Designing a minibinder against allophycocyanin subunit beta-18

The target is allophycocyanin subunit beta-18, a light-harvesting protein from red algae of the class Bangiophyceae. The site is mostly helical and mixes aliphatic, aromatic and charged side chains.

Target sequence: MQLQDSIVNIISTYDNAGKYLDSNAITNIKKYFDTADTRLGIVKIINANSSLIIQQASSQLFERNPELIRPSGNAYTTRRYAACLRDIDYYLRYASYSIVANDTSVLSSRVLAGLKDTYNSLGVPLASIVTLLELLKELIKEKTKNINDAHKYIDEPFLYMMKILCENDV

The binder has 78 residues and meets the site with a helix and four strands. It starts as: DDYEEFMRNLDRVFDAFMDYVNSLPDDVDASAGLVVSEDDDDQGYFLLLVKDGDEERLVIFWYEDGEVRRVTIPLDDN

Predicted structure:
Amino acid sequence: MQLQDSIVNIISTYDNAGKYLDSNAITNIKKYFDTADTRLGIVKIINANSSLIIQQASSQLFERNPELIRPSGNAYTTRRYAACLRDIDYYLRYASYSIVANDTSVLSSRVLAGLKDTYNSLGVPLASIVTLLELLKELIKEKTKNINDAHKYIDEPFLYMMKILCENDV
Amino acid sequence: DDYEEFMRNLDRVFDAFMDYVNSLPDDVDASAGLVVSEDDDDQGYFLLLVKDGDEERLVIFWYEDGEVRRVTIPLDDN
């Protein structure tokens, strides 16, 4: 029985007035969690520190690339600056989903493709996107330094986002 | 686009899931998962296995009929 079939069975059984649960479905679901506690720890830290991570990453990005906040820069106006901060939050949310699932495929290219099209339309430099994703990755690693083997789970989603967002469409 | 709507709904489920996770006491053990349907029904389930001493429960979050749904299933009856 596949994991998603077990989930559907449990929900359906519970909705039918709290009938006894299928013990096979419960067993299948519990096997899924054998390796999951490190991943939740990372996601809790990302969620708890998201505002600080956004502030630190944007400050470091603009310190390294001050042209972004000068006239003609892609983050110069209040509106463009706010859009940059929202995009950082989106990257953190994508990373969190991938870590919870232990599966980078949940970061579908269709969703990231829309973001990539927006960046191309606005003329956002690809080097700035790569720099920002690297800053976020390193900031998350610093905040999770007390979690054993955390770097593995953090590296994969950011490498995937860099691949998709920086892939040449032309 | 159906996929963009799916992702917006998943974001709403994640927010409720994280609210629940962040409300847990520090001495409670929890393990998380996310399962995304691969068929035409486009569904995402955030899962939490919570162990509080001798008590164990499964919490499932998903999107249904415009709402975030949650079920809590005690597992300690065995």

All structures here are predicted, and every effect on binding is computed from them rather than measured.

Round 1. Does L47R leave the binder's predicted binding better or worse than that of the running best, the starting design?

Result: Far worse. On the second strand, binder Leu47 rests against target Ile7, Tyr32 and Phe33. With arginine, the binder cannot be placed reliably, probably because this hydrophobic patch offers a buried charge no partner.

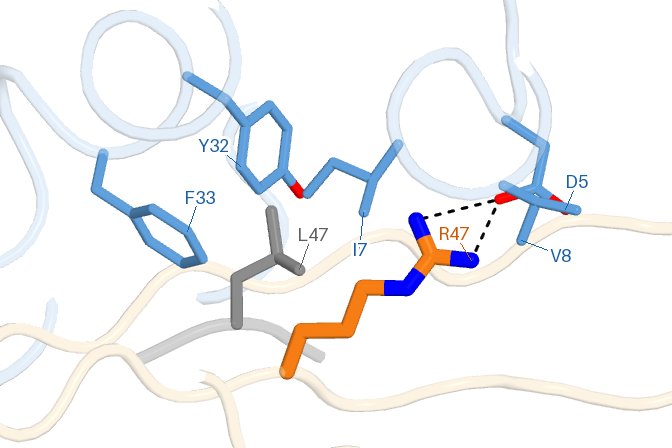
L47R, with the old side chain gray, the new one orange, and target residues including Ile7, Tyr32 and Phe33 blue. The close-ups each come from a single predicted structure, whose polar contacts are dashed; a bond that most other predictions lack is treated as absent in the text.

Round 2. V35W: keep or toss, binding-wise?

Result: Either, as predicted binding is about equal. Binder Val35, on the first strand, touches target Leu3, Gln4 and Ile7. Tryptophan exchanges Leu3 for Val8, apparently an even trade, and the running best retains valine.

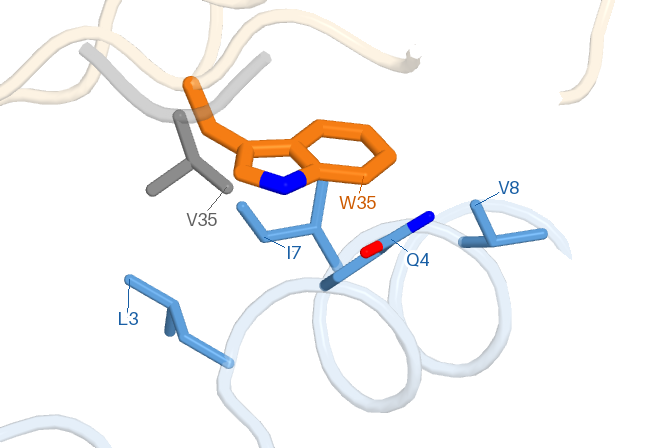
V35W beside target Leu3, Gln4, Ile7 and Val8.

Round 3. True or false: relative to the running best, F14T would favor binding.

Result: False; it is predicted to disfavor binding strongly. From the binder's helix, Phe14 lies against target Val43, Ser96 and Tyr97. Threonine hydrogen bonds to Tyr97, but that seems poor compensation for the ring's broad packing.

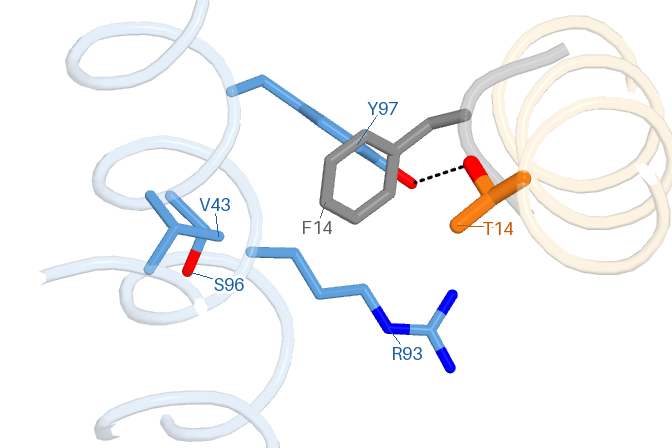
F14T with target Val43, Ser96 and Tyr97.

Round 4. How do L10M and E56D together affect the thermodynamic favorability of binding?

Result: It goes down in the prediction. Binder Met10, in the helix, still touches target Tyr97, and Asp56, on the third strand, preserves the salt bridge to target Lys30. Some packing elsewhere disappears, including binder Met7 against Tyr97, but neither substitution can be blamed alone.

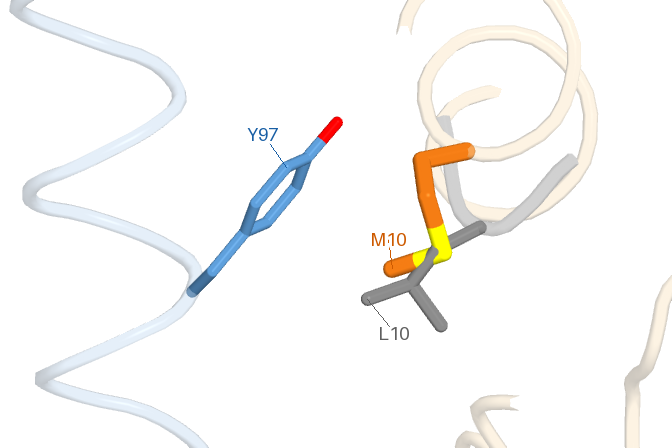
L10M next to target Tyr97.

Round 5. Is binding better or worse with A32W?

Result: Far worse, as modelled. Binder Ala32, on the first strand, touches target Leu40. Tryptophan also reaches Arg39, Val43 and Val100, while binder Val21 and Ser31 lose contact with target Leu40 and Ala36, respectively. The large ring may wedge the surfaces apart.

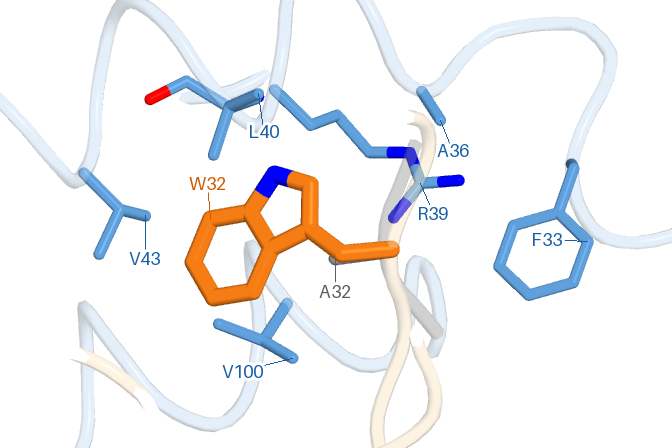
A32W among target Arg39, Leu40, Val43 and Val100.

Round 6. Keep or toss A32G?

Result: Keep; predicted binding improves, making this the running best. Glycine only grazes target Leu40 and its surroundings, but binder Phe17 now meets Leu40. Removing the methyl group may let neighboring residues settle closer.

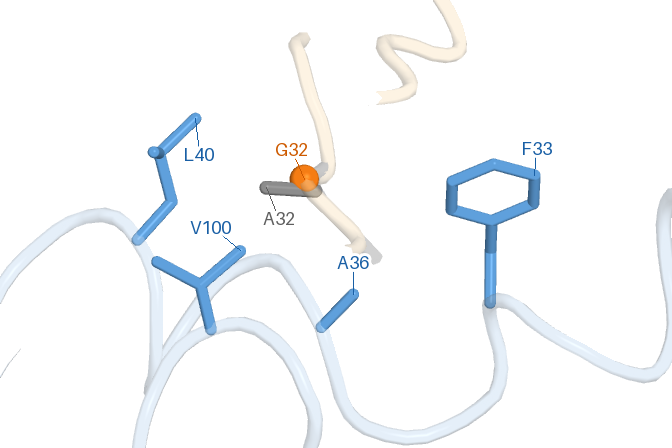
A32G with target Phe33, Ala36, Leu40 and Val100.

Round 7. True or false: V21E would favor binding.

Result: False; it is expected to disfavor binding. Val21, in the binder's helix, contacts target Leu40 and Lys44. Glutamate retains both and adds a salt bridge to Lys44, so the contacts do not explain the decline. Partly burying a charge may cost more than the bridge returns.

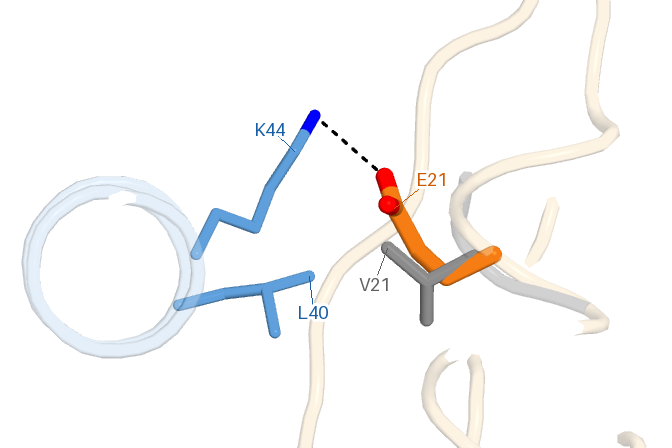
V21E beside target Leu40 and Lys44.

Round 8. What does G33M do to the favorability of binding?

Result: Computed favorability goes down. Binder Gly33, on the first strand, only brushes target Tyr32, Phe33 and Val100. Methionine presses against both aromatic rings and reaches target Leu3, while binder Leu34 loses its backbone hydrogen bond to Tyr32. The long side chain may fit awkwardly.

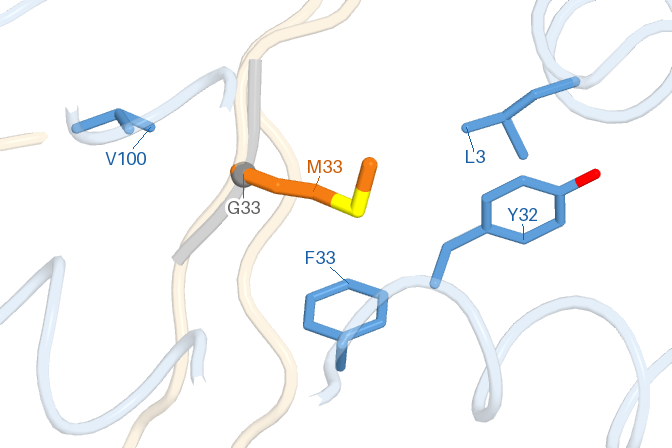
G33M with target Leu3, Tyr32, Phe33 and Val100.

Round 9. Does G33I leave binding better or worse than in the running best?

Result: Better, by prediction, and it is carried forward. Isoleucine turns glycine's glancing contact into packing against target Tyr32 and Phe33. Binder Leu34 loses the same hydrogen bond as with methionine, so that loss cannot explain the difference. A shorter, branched side chain, well suited to a strand, probably fills this space more neatly.

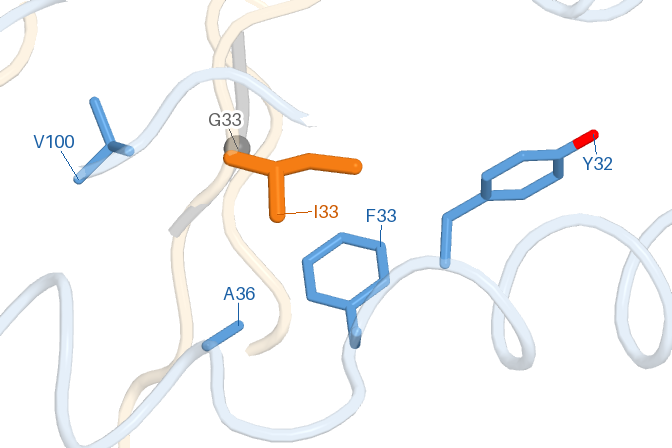
G33I with target Tyr32, Phe33, Ala36 and Val100.

Round 10. A30D with G32A: keep or toss?

Result: Keep; modelled binding improves, and both enter the running best. On the first strand, binder Ala30 scarcely reaches the target, whereas aspartate rests on target Leu40 and forms a salt bridge with Lys44. The restored binder Ala32 also meets Leu40, and its backbone hydrogen bonds to that of target Ala36. Glycine fared better earlier, but the surroundings have changed, so the credit belongs to the pair.

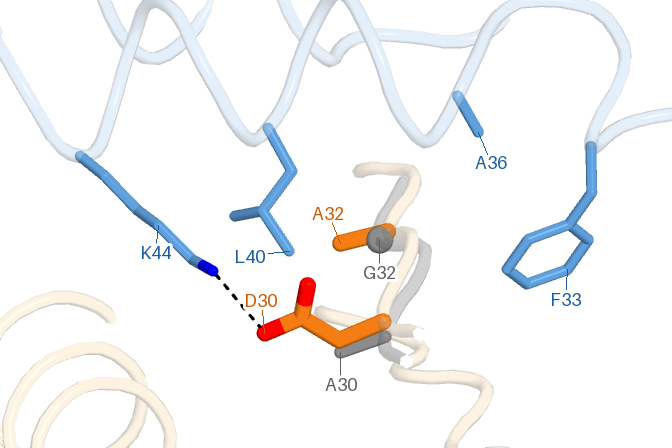
A30D and G32A near target Ala36, Leu40 and Lys44.

Round 11. True or false: D11T with S37G would favor binding.

Result: False; predicted binding worsens. In the binder's helix, threonine preserves Asp11's hydrogen bond to target Tyr97 but gives up its salt bridge to Arg93. In a binder loop, Gly37 retains serine's backbone hydrogen bond to target Arg110. The lost charge pair is a plausible cause, though a looser loop could contribute.

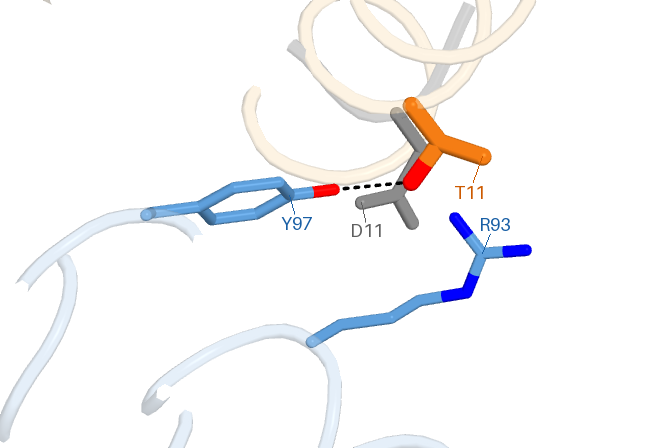
D11T beside target Arg93 and Tyr97.

Round 12. How is the favorability of binding affected by M7Y?

Result: It is essentially unaffected in the prediction, so methionine stays. Met7, in the binder's helix, touches target Tyr90, Tyr97 and Val111. Tyrosine swaps Tyr90 for Tyr94 and hydrogen bonds to the backbone of target Val106. Meanwhile binder Tyr3 loses contacts with target Ala113, Gly114 and Asp117, so gains and losses may cancel.

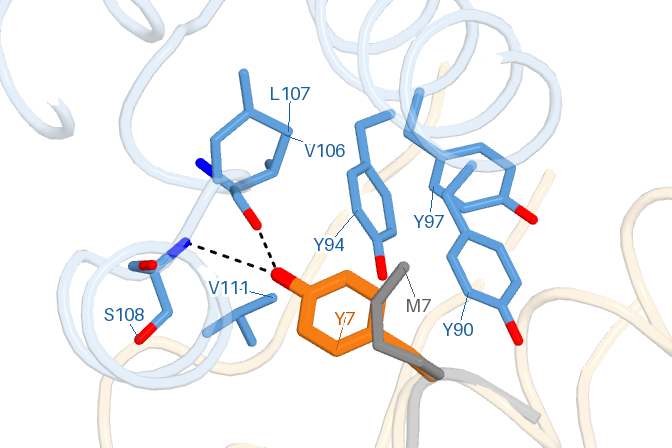
M7Y among target Tyr90, Tyr94, Tyr97, Val106 and Val111.

Round 13. With both A32V and S37Y, does the binder bind the target better or worse than the running best does?

Result: Far worse, as computed. Binder Ala32 and Ser37 make backbone hydrogen bonds to target Ala36 and Arg110, respectively, but the variant yields no trustworthy complex to compare. Crowding at binder position 32 would agree with the tryptophan result, although the new tyrosine could also be responsible.

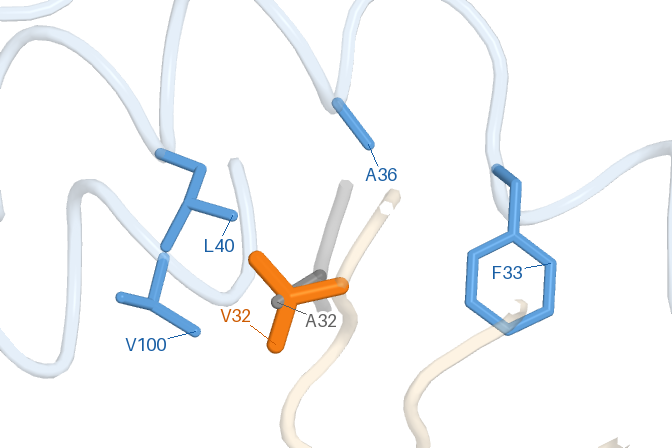
A32V with target Phe33, Ala36, Leu40 and Val100.

Round 14. Keep or toss the combination of I33G and V35A?

Result: Toss; predicted binding worsens greatly. Binder position 33 gives up its packing against target Tyr32 and Phe33, and position 35 no longer reaches target Ile7. The strand also loses backbone hydrogen bonds to target Ala36, Val100 and Asn102, suggesting that trimming both side chains unseats it.

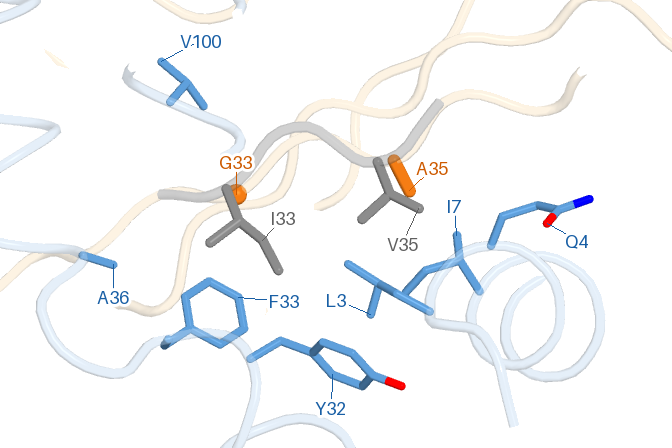
I33G and V35A with target Leu3, Gln4, Ile7, Tyr32 and Phe33.

Round 15. True or false: L34Q would favor binding.

Result: False; it is predicted to disfavor binding sharply. Binder Leu34, on the first strand, nestles against target Tyr97, Val100 and Ala101. Glutamine preserves the backbone hydrogen bonds to target Val100 and Asn102 but packs only against Val100. A polar amide appears ill suited to this hydrophobic spot.

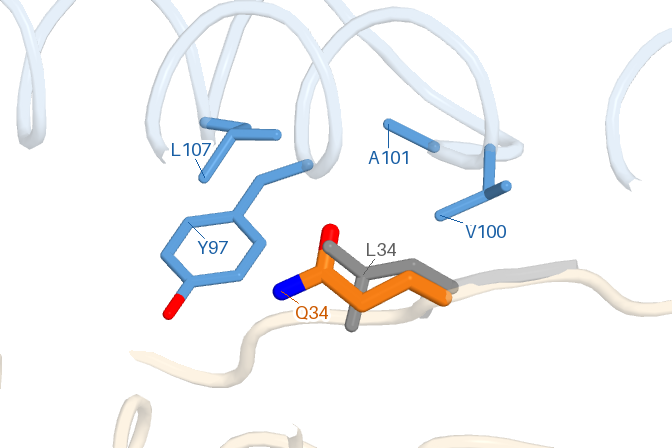
L34Q among target Tyr97, Val100 and Ala101.

The best design overall comes from round 10 and is predicted to bind far better than the start, with a confidently modelled interface. It carries A30D and G33I, position 32 having returned to alanine.

Final sequence: DDYEEFMRNLDRVFDAFMDYVNSLPDDVDDSAILVVSEDDDDQGYFLLLVKDGDEERLVIFWYEDGEVRRVTIPLDDN

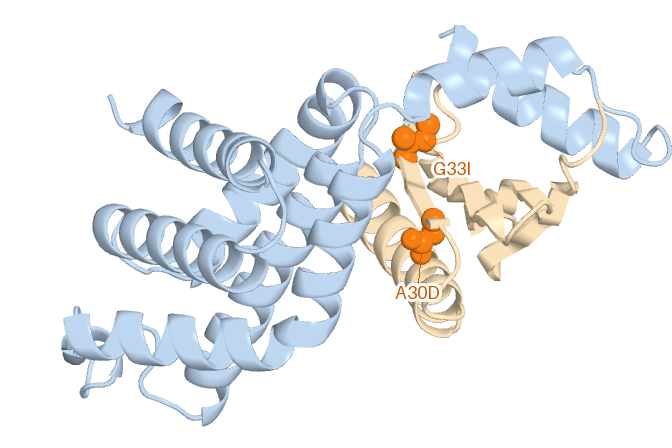
The final complex, with the target pale blue, the binder pale orange, and side chains that differ from the start as orange spheres.

For this target, the predictions favor a hydrophobic center on the binder: aromatic Phe14 and aliphatic Leu34 against target Tyr97, Leu47 against target Ile7 and Phe33, and branched Ile33 against target Tyr32 and Phe33. Binder position 32 does best small, as glycine or alanine, while position 7 tolerates tyrosine and position 35 tryptophan without clear gain. Around that center, the favored design pairs binder Asp11, Asp30 and Glu56 with target Arg93, Lys44 and Lys30, respectively, though none of those positions is tested alone.

The predictions argue against arginine at binder position 47, polar replacements at 14 and 34, bulk at 32, methionine at 33, glutamate at 21, and shrinking 33 and 35 together. They favor side chains that match the available space and its chemistry over those that simply add contacts.